# Fitting a nanobody to the helices of a rhodanese domain protein

How can one binder cover a surface where acidic side chains sit right beside small nonpolar ones? Charges need partners once water is pushed aside, while the nonpolar patches between them need a close fit. That is the problem posed by this largely helical site on a rhodanese domain-containing protein from Mirini.

Target sequence: MSLVFRRCFRVTSVVFTRSQTSSLQNCTQIISSPNAHYRRHETSQFSRLMATAVQPNVVNLSIPEVLEAGKNGVPIIDVRELVEIHNTGLIPGSVNIPLGHLIESMHMEPRDFKERYTIERPGKNDKIILSCQSGNRSMKAITALQADGFTNLLNNAGGWKAYEEFKKGK

Starting nanobody (VHH): EVQLVESGGGLVQPGGSLRLSCVGSGRISEDSSMGWYRQAPGQEPEFLARILRGGFTAYADSVKGRFTISRDLAKSTVYLQMDYLKPEDTAVYYCNAIPYLSLTPAWGQGTQVTVSS

Predicted structure:
Amino acid sequence: MSLVFRRCFRVTSVVFTRSQTSSLQNCTQIISSPNAHYRRHETSQFSRLMATAVQPNVVNLSIPEVLEAGKNGVPIIDVRELVEIHNTGLIPGSVNIPLGHLIESMHMEPRDFKERYTIERPGKNDKIILSCQSGNRSMKAITALQADGFTNLLNNAGGWKAYEEFKKGK
Amino acid sequence: EVQLVESGGGLVQPGGSLRLSCVGSGRISEDSSMGWYRQAPGQEPEFLARILRGGFTAYADSVKGRFTISRDLAKSTVYLQMDYLKPEDTAVYYCNAIPYLSLTPAWGQGTQVTVSS
Repeated sequence: MSLVFRRCFRVTSVVFTRSQTSSLQNCTQIISSPNAHYRRHETSQFSRLMATAVQPNVVNLSIPEVLEAGKNGVPIIDVRELVEIHNTGLIPGSVNIPLGHLIESMHMEPRDFKERYTIERPGKNDKIILSCQSGNRSMKAITALQADGFTNLLNNAGGWKAYEEFKKGK
Repeated sequence: EVQLVESGGGLVQPGGSLRLSCVGSGRISEDSSMGWYRQAPGQEPEFLARILRGGFTAYADSVKGRFTISRDLAKSTVYLQMDYLKPEDTAVYYCNAIPYLSLTPAWGQGTQVTVSS
């Protein structure tokens, strides 16, 4: 087996056009056991798959849908900072876990979690609604939790802001 | 700028053992929870294990008792010790990092593990 690692040596002279054929671009031709050449292709495909397949369908909920799910026992986790909660309160049925503590909190012993947050610690496949002020931090939370193996996450897309407006219209 | 590189994969017989390594750039391993996943062809990615600050660990039921996650902060390296390997454990194994401050996940490129007789 001929192990010739010459892939990156041609990078400096590569011109990226759609007209380039395999003969010029096959300077990356490398043979070997778990060659960096082949591993890079696999890893690149996995990263794209994780970005698209794991998160292609984040379910966004309206305020009525959030409230209905909460009535049915679905946990609502508000990832705002404590001071924001003190200023506004919480959506009914929700608990506050600031964004920076989220991953650690979801790995607490179930007894300690319940003592601190007053709900059962959610399992990796349980429905969980993430909420914040306006949807940005809750999406960040969802991305991090998906990377931690959670499979059934829902977004309060409008956050507290939408809930506050919903209340006013009642 | 954040980089994670897995290594230690290979071919192993059923019942054998293998230790995977994940080397992270900079302070990523110290400043993040670190985890392992795997994906076999045509299947969804499967969470395996995570290690947090303070050395707390969590495992998927499918590997609990057989796999052990550990970390060497001085080397910025996370390990997955895999014992009693089965053909079903054949997959590409990935590490990830979830930084506590940014929460933007980073993923490694993967290392192949093949368990066959």

Every complex described here is a computer model, and every binding outcome is a prediction drawn from those models, not a measurement. Residues are numbered sequentially along each chain, not by an antibody scheme. Each variant is made from the working design, the best so far, and compared with it.

## The CDR2 and CDR3 loops

What happens when L52R and R53K are made together in CDR2? Binder Leu52 rests against target Glu104 and His107, and binder Arg53 forms a salt bridge with Glu104. The variant ranks far worse, and the model cannot place it reliably. A long, charged side chain may fit poorly in the leucine's spot, or lysine may not reproduce arginine's broad hydrogen-bonding tip.

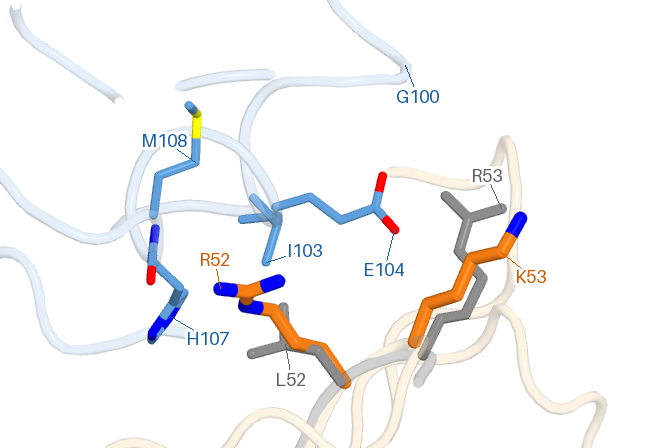
L52R and R53K overlaid on the earlier pose near target Glu104 and His107, with old side chains gray, new ones orange and target residues blue. The close-ups each come from a single predicted structure, whose polar contacts are dashed; a bond that most other predictions lack is treated as absent in the text.

How does the loop take R53H with A58H? Binder Arg53 pairs with target Glu104, and binder Ala58 touches target His107. These swaps are predicted to weaken binding greatly, and no dependable pose emerges. Histidine is shorter than arginine and mostly neutral, so the salt bridge probably suffers, though a ring at position 58 could also crowd the target.

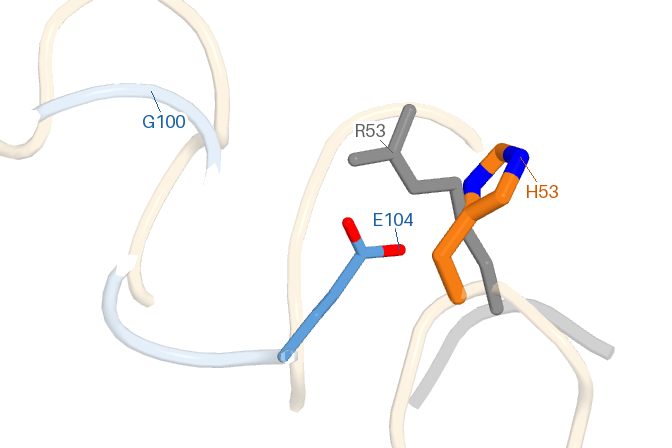
R53H overlaid on the earlier pose, with target Gly100 and Glu104.

What about L101E and S102T in CDR3? Binder Leu101 has no lasting contact with the target, and Ser102 only grazes target Lys140. The pair ranks worse, and its placement is uncertain. The old contacts are too sparse to explain the loss or to assign it to either swap.

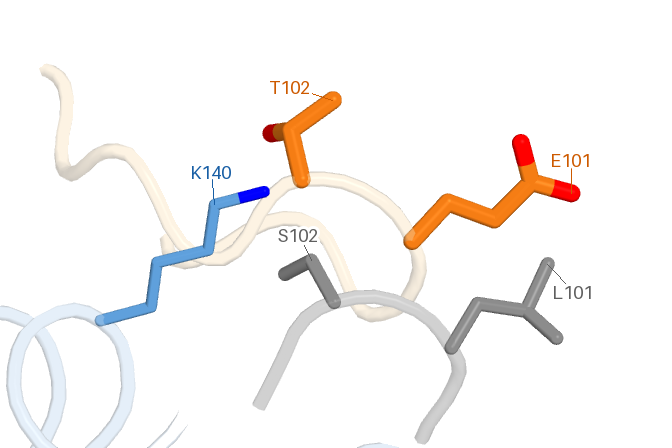
L101E and S102T, shown with target Lys140.

What does A58T do by itself? The methyl group of binder Ala58 lies against target His107. This variant ranks better and becomes the working design. The pose shifts, and Thr58 both touches His107 and hydrogen-bonds to it. Threonine probably suits this spot because it offers the ring a polar partner while adding little bulk.

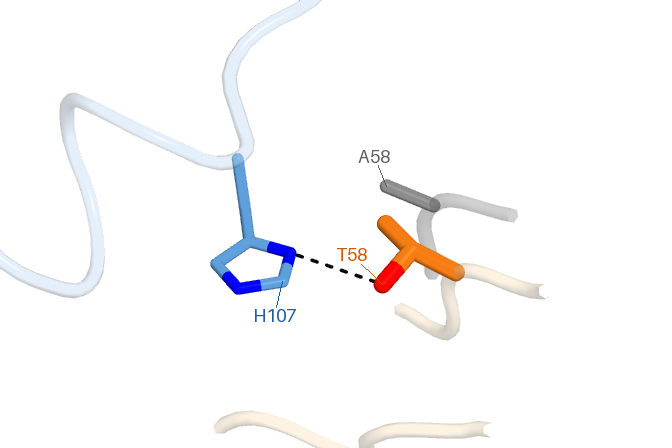
A58T beside target His107.

How does Y100L fare? The ring of binder Tyr100 leans on target Glu104. Binding is predicted to weaken. The nanobody adopts a different pose, in which Leu100 meets target Gly100 instead. Tyrosine's longer reach and polar tip may make it a better neighbor for glutamate than a purely nonpolar leucine.

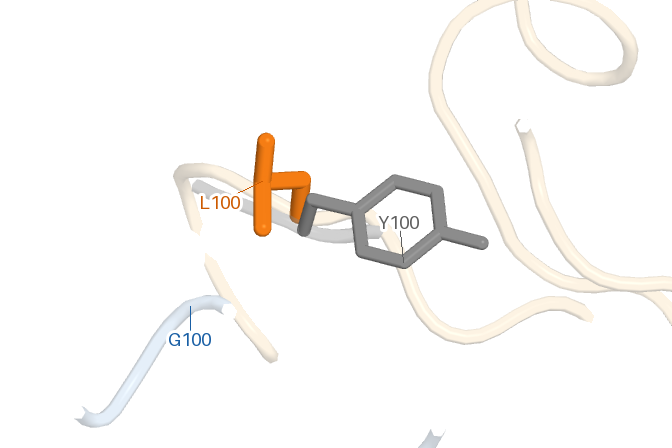
Y100L near target Gly100, with the old binder overlaid on the new pose.

What follows from T104D? Binder Thr104, in CDR3, makes no consistent contact with the target. The swap ranks far worse and leaves the model unsure where the nanobody sits. No lost contact accounts for this, although aspartate could alter the loop's shape or bring an unwelcome charge near an acidic surface.

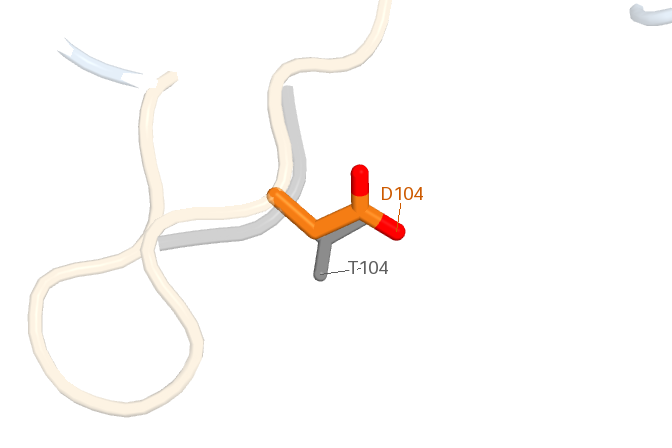
T104D overlaid on the earlier pose, with no target residue near enough to draw.

## Around target His107 and Glu109

What comes of combining F56R with L101E? Binder Phe56, in CDR2, only brushes target His107 and Glu109, while Leu101 has no steady partner. The ranking is about the same, so neither swap is kept. In a shifted pose, Arg56 forms a salt bridge with Glu109, hydrogen-bonds to the backbone of His107 and lies against His107 and Met108. Glu101 finds no partner. The new contacts look favorable, so the two swaps may be offsetting each other.

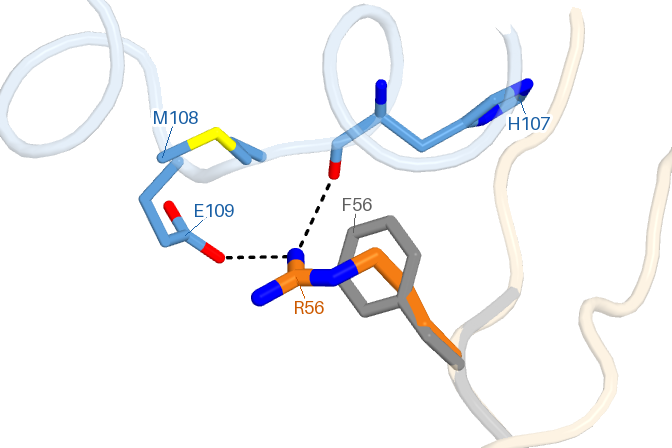
F56R with target His107, Met108 and Glu109, the old binder overlaid on the new pose.

And R50S together with F56L? Binder Arg50 forms a salt bridge with target Asp148, hydrogen-bonds to the backbone of Ala147 and touches His107, while Phe56 skims His107 and Glu109. Predicted binding is much weaker, with no trustworthy pose. Serine has neither the length nor the charge to do arginine's work, which makes R50S the likelier cause, but F56L cannot be cleared.

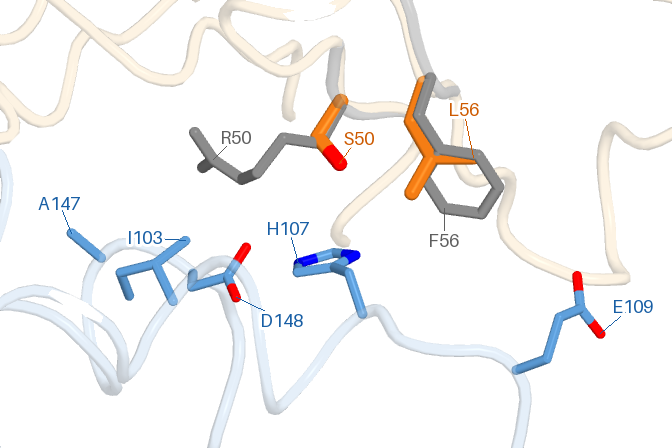
R50S and F56L overlaid on the earlier pose, near target His107, Glu109, Ala147 and Asp148.

What does F56R do alone? Binder Phe56 still makes only glancing contact with target His107 and Glu109. The swap is predicted to strengthen binding and joins A58T in the working design. The pose shifts, and Arg56 again pairs with Glu109 and hydrogen-bonds to the His107 backbone, here also touching Met108. A flexible cation seems to suit this acidic edge better than a loosely placed ring. The comparison also suggests that L101E cancelled the gain in the earlier pairing.

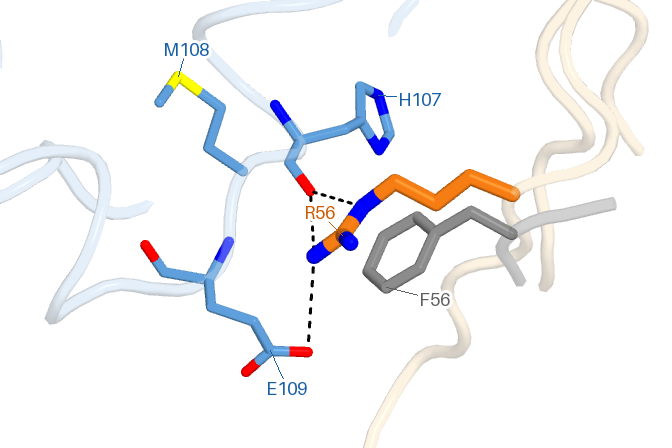
F56R beside target His107, Met108 and Glu109.

## CDR3 and the target helix from Lys140 to Asp148

How do I98T and S102N affect this region? Binder Ile98 nestles among target Ile103, Ala144, Ala147 and Asp148, and the backbone of binder Ser102 now hydrogen-bonds to target Lys140. The variant ranks far worse and cannot be positioned with confidence. A smaller, polar threonine probably fills this mostly nonpolar patch poorly, though asparagine at 102 may contribute.

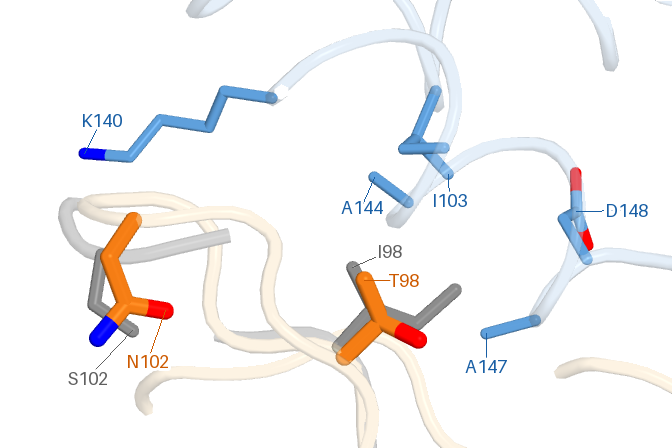
I98T and S102N overlaid on the earlier pose, with target Ile103, Lys140, Ala144, Ala147 and Asp148.

What is the effect of L52V with N96H? Binder Leu52 touches target Glu104 and His107, and binder Asn96 hydrogen-bonds to the backbone of target Ala147. A large drop in binding is predicted. Both new residues keep those contacts, and His96 also leans on Ala147. However, the pose shifts, and in the binder's framework Tyr37 loses its packing with target Ala147 and Gly149, while Phe47 leaves target Lys124. A shorter side chain at 52 or a bulkier one at 96 may seat the nanobody differently.

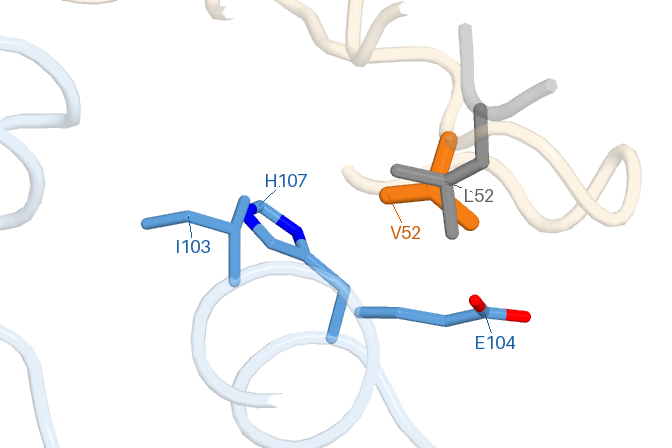
L52V with target Ile103, Glu104 and His107.

What does S102T do without a second swap? Binder Ser102 reaches target Lys140 through a backbone hydrogen bond. This variant ranks far worse. Thr102 keeps the bond, but contacts disappear elsewhere, between binder Tyr37 and target Gly149, Phe47 and Lys124, and Arg56 and Met108. The local contacts offer no explanation, though threonine's branch next to the backbone may strain the loop. The result makes position 102 a suspect in both earlier pairs that changed it.

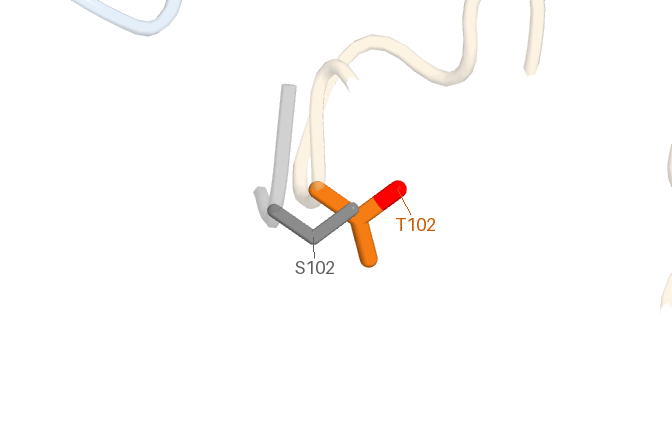
S102T, with no target residue close enough to appear.

Where does L101E with L103V lead? Binder Leu101 has no regular contact, while binder Leu103 touches target Leu99, Lys140 and Ala144. The pair ranks better, and both swaps enter the working design. Glu101 still has no partner, and Val103 touches only Leu99. As the pose shifts, binder Tyr37 loses its hydrogen bond to target Ala147 and its contact with Gly149, and Phe47 leaves Lys124. The contacts do not explain the gain, and they show that such framework losses need not be costly. A smaller residue at 103 may let the loop settle more comfortably, but L103V is never tested alone.

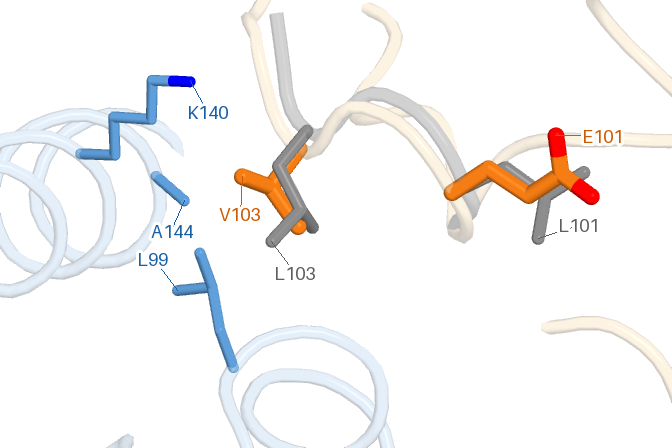
L101E and L103V near target Leu99, Lys140 and Ala144, with the old binder overlaid on the new pose.

## CDR1 and the flanks of CDR3

What does S29T change? Binder Ser29, in CDR1, has no stable contact with the target. The ranking holds about level, and the swap is not kept. Thr29 makes no lasting contact either, although a shift in pose brings binder Pro45 against target Met50. This position probably lies too far from the interface for an extra methyl group to matter.

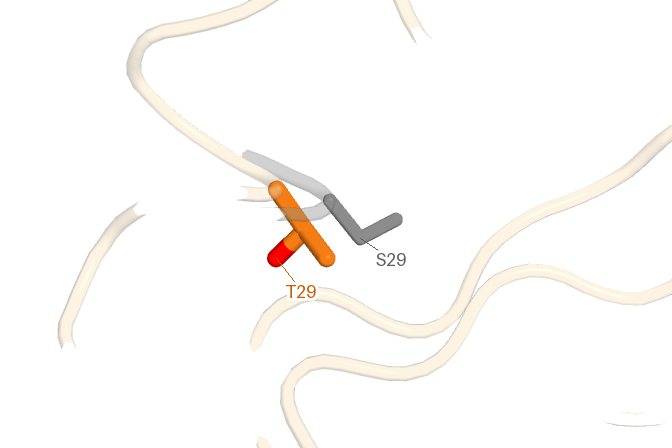
S29T, with no target residue within drawing range.

How do Y100L and P105V work as a pair? Binder Tyr100 rests on target Glu104, and binder Pro105 lies against target Thr143 and Ala147. They are predicted to weaken binding sharply. The pose shifts, Val105 keeps proline's partners, and Leu100 only skims target Gly100 and Glu104. Y100L has already ranked worse alone, and losing proline's rigid ring may add to the cost by loosening the loop.

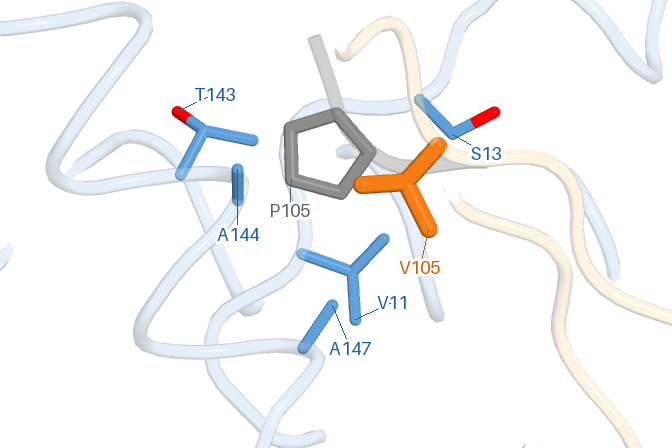
P105V with target Thr143, Ala144 and Ala147, along with Val11 and Ser13.

What about E30D? Binder Glu30, also in CDR1, does not engage the target consistently. Predicted binding is essentially unchanged, and the working design stays as it is. The pose shifts, but Asp30 gains no partner. Shortening an uninvolved side chain while keeping its charge probably changes little that the target senses.

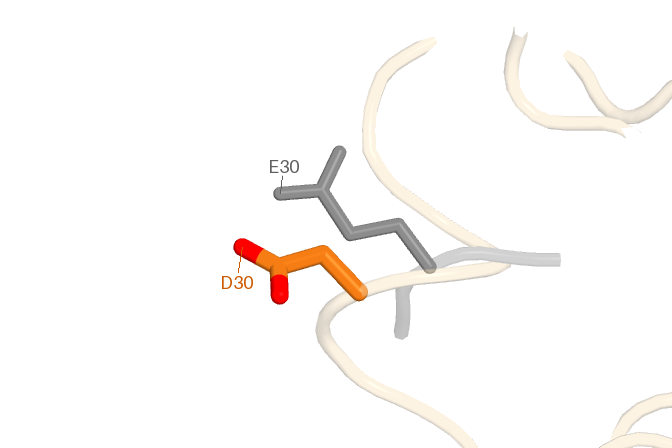
E30D, with no target residue near enough to show.

## The whole interface

The best design carries A58T, F56R, L101E and L103V. It ranks far better than the starting nanobody, and its interface is modeled with confidence.

Final sequence: EVQLVESGGGLVQPGGSLRLSCVGSGRISEDSSMGWYRQAPGQEPEFLARILRGGRTTYADSVKGRFTISRDLAKSTVYLQMDYLKPEDTAVYYCNAIPYESVTPAWGQGTQVTVSS

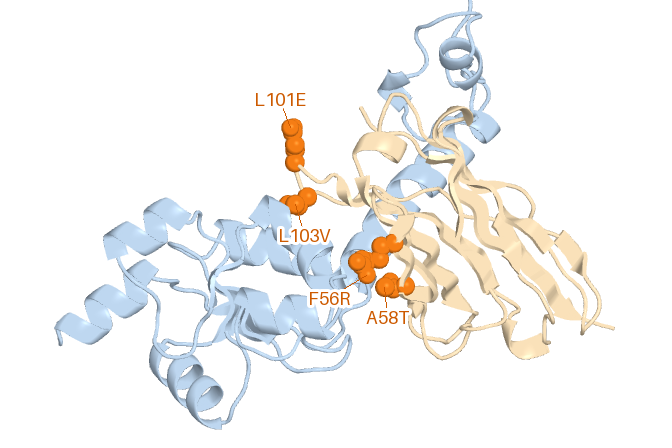
The final complex, with the target pale blue, the binder pale orange and side chains that differ from the start as orange spheres.

What does this target want from a binder? The predictions favor long, positive side chains in CDR2 facing its acids: binder Arg50 with target Asp148, Arg53 with Glu104, and Arg56 with Glu109. Around target His107, they favor leucine at binder position 52 and a small polar threonine at 58, which keeps touching the ring in the final model, though without its earlier hydrogen bond.

In CDR3, the predictions favor a close nonpolar fit, with binder Ile98 against target Ile103, Ala144 and Ala147, and Pro105 against Thr143 and Ala147. Binder Tyr100 covers Glu104, and Val103 meets Leu99, although its benefit is seen only together with Glu101. Binder Asn96 and Tyr37 hydrogen-bond to the target backbone at Ala147 and Gln146, respectively, while framework Tyr94 and Trp107 extend the aromatic cover toward target Phe46 and Met50.

The clearest swaps to avoid are Y100L, S102T and T104D, each unfavorable alone, and the last two show that a side chain can matter with little direct contact. Replacing binder Arg50, Leu52, Arg53, Asn96, Ile98 or Pro105 also looks risky, though that evidence comes only from paired swaps. Conservative changes at CDR1 positions 29 and 30 are predicted to make little difference.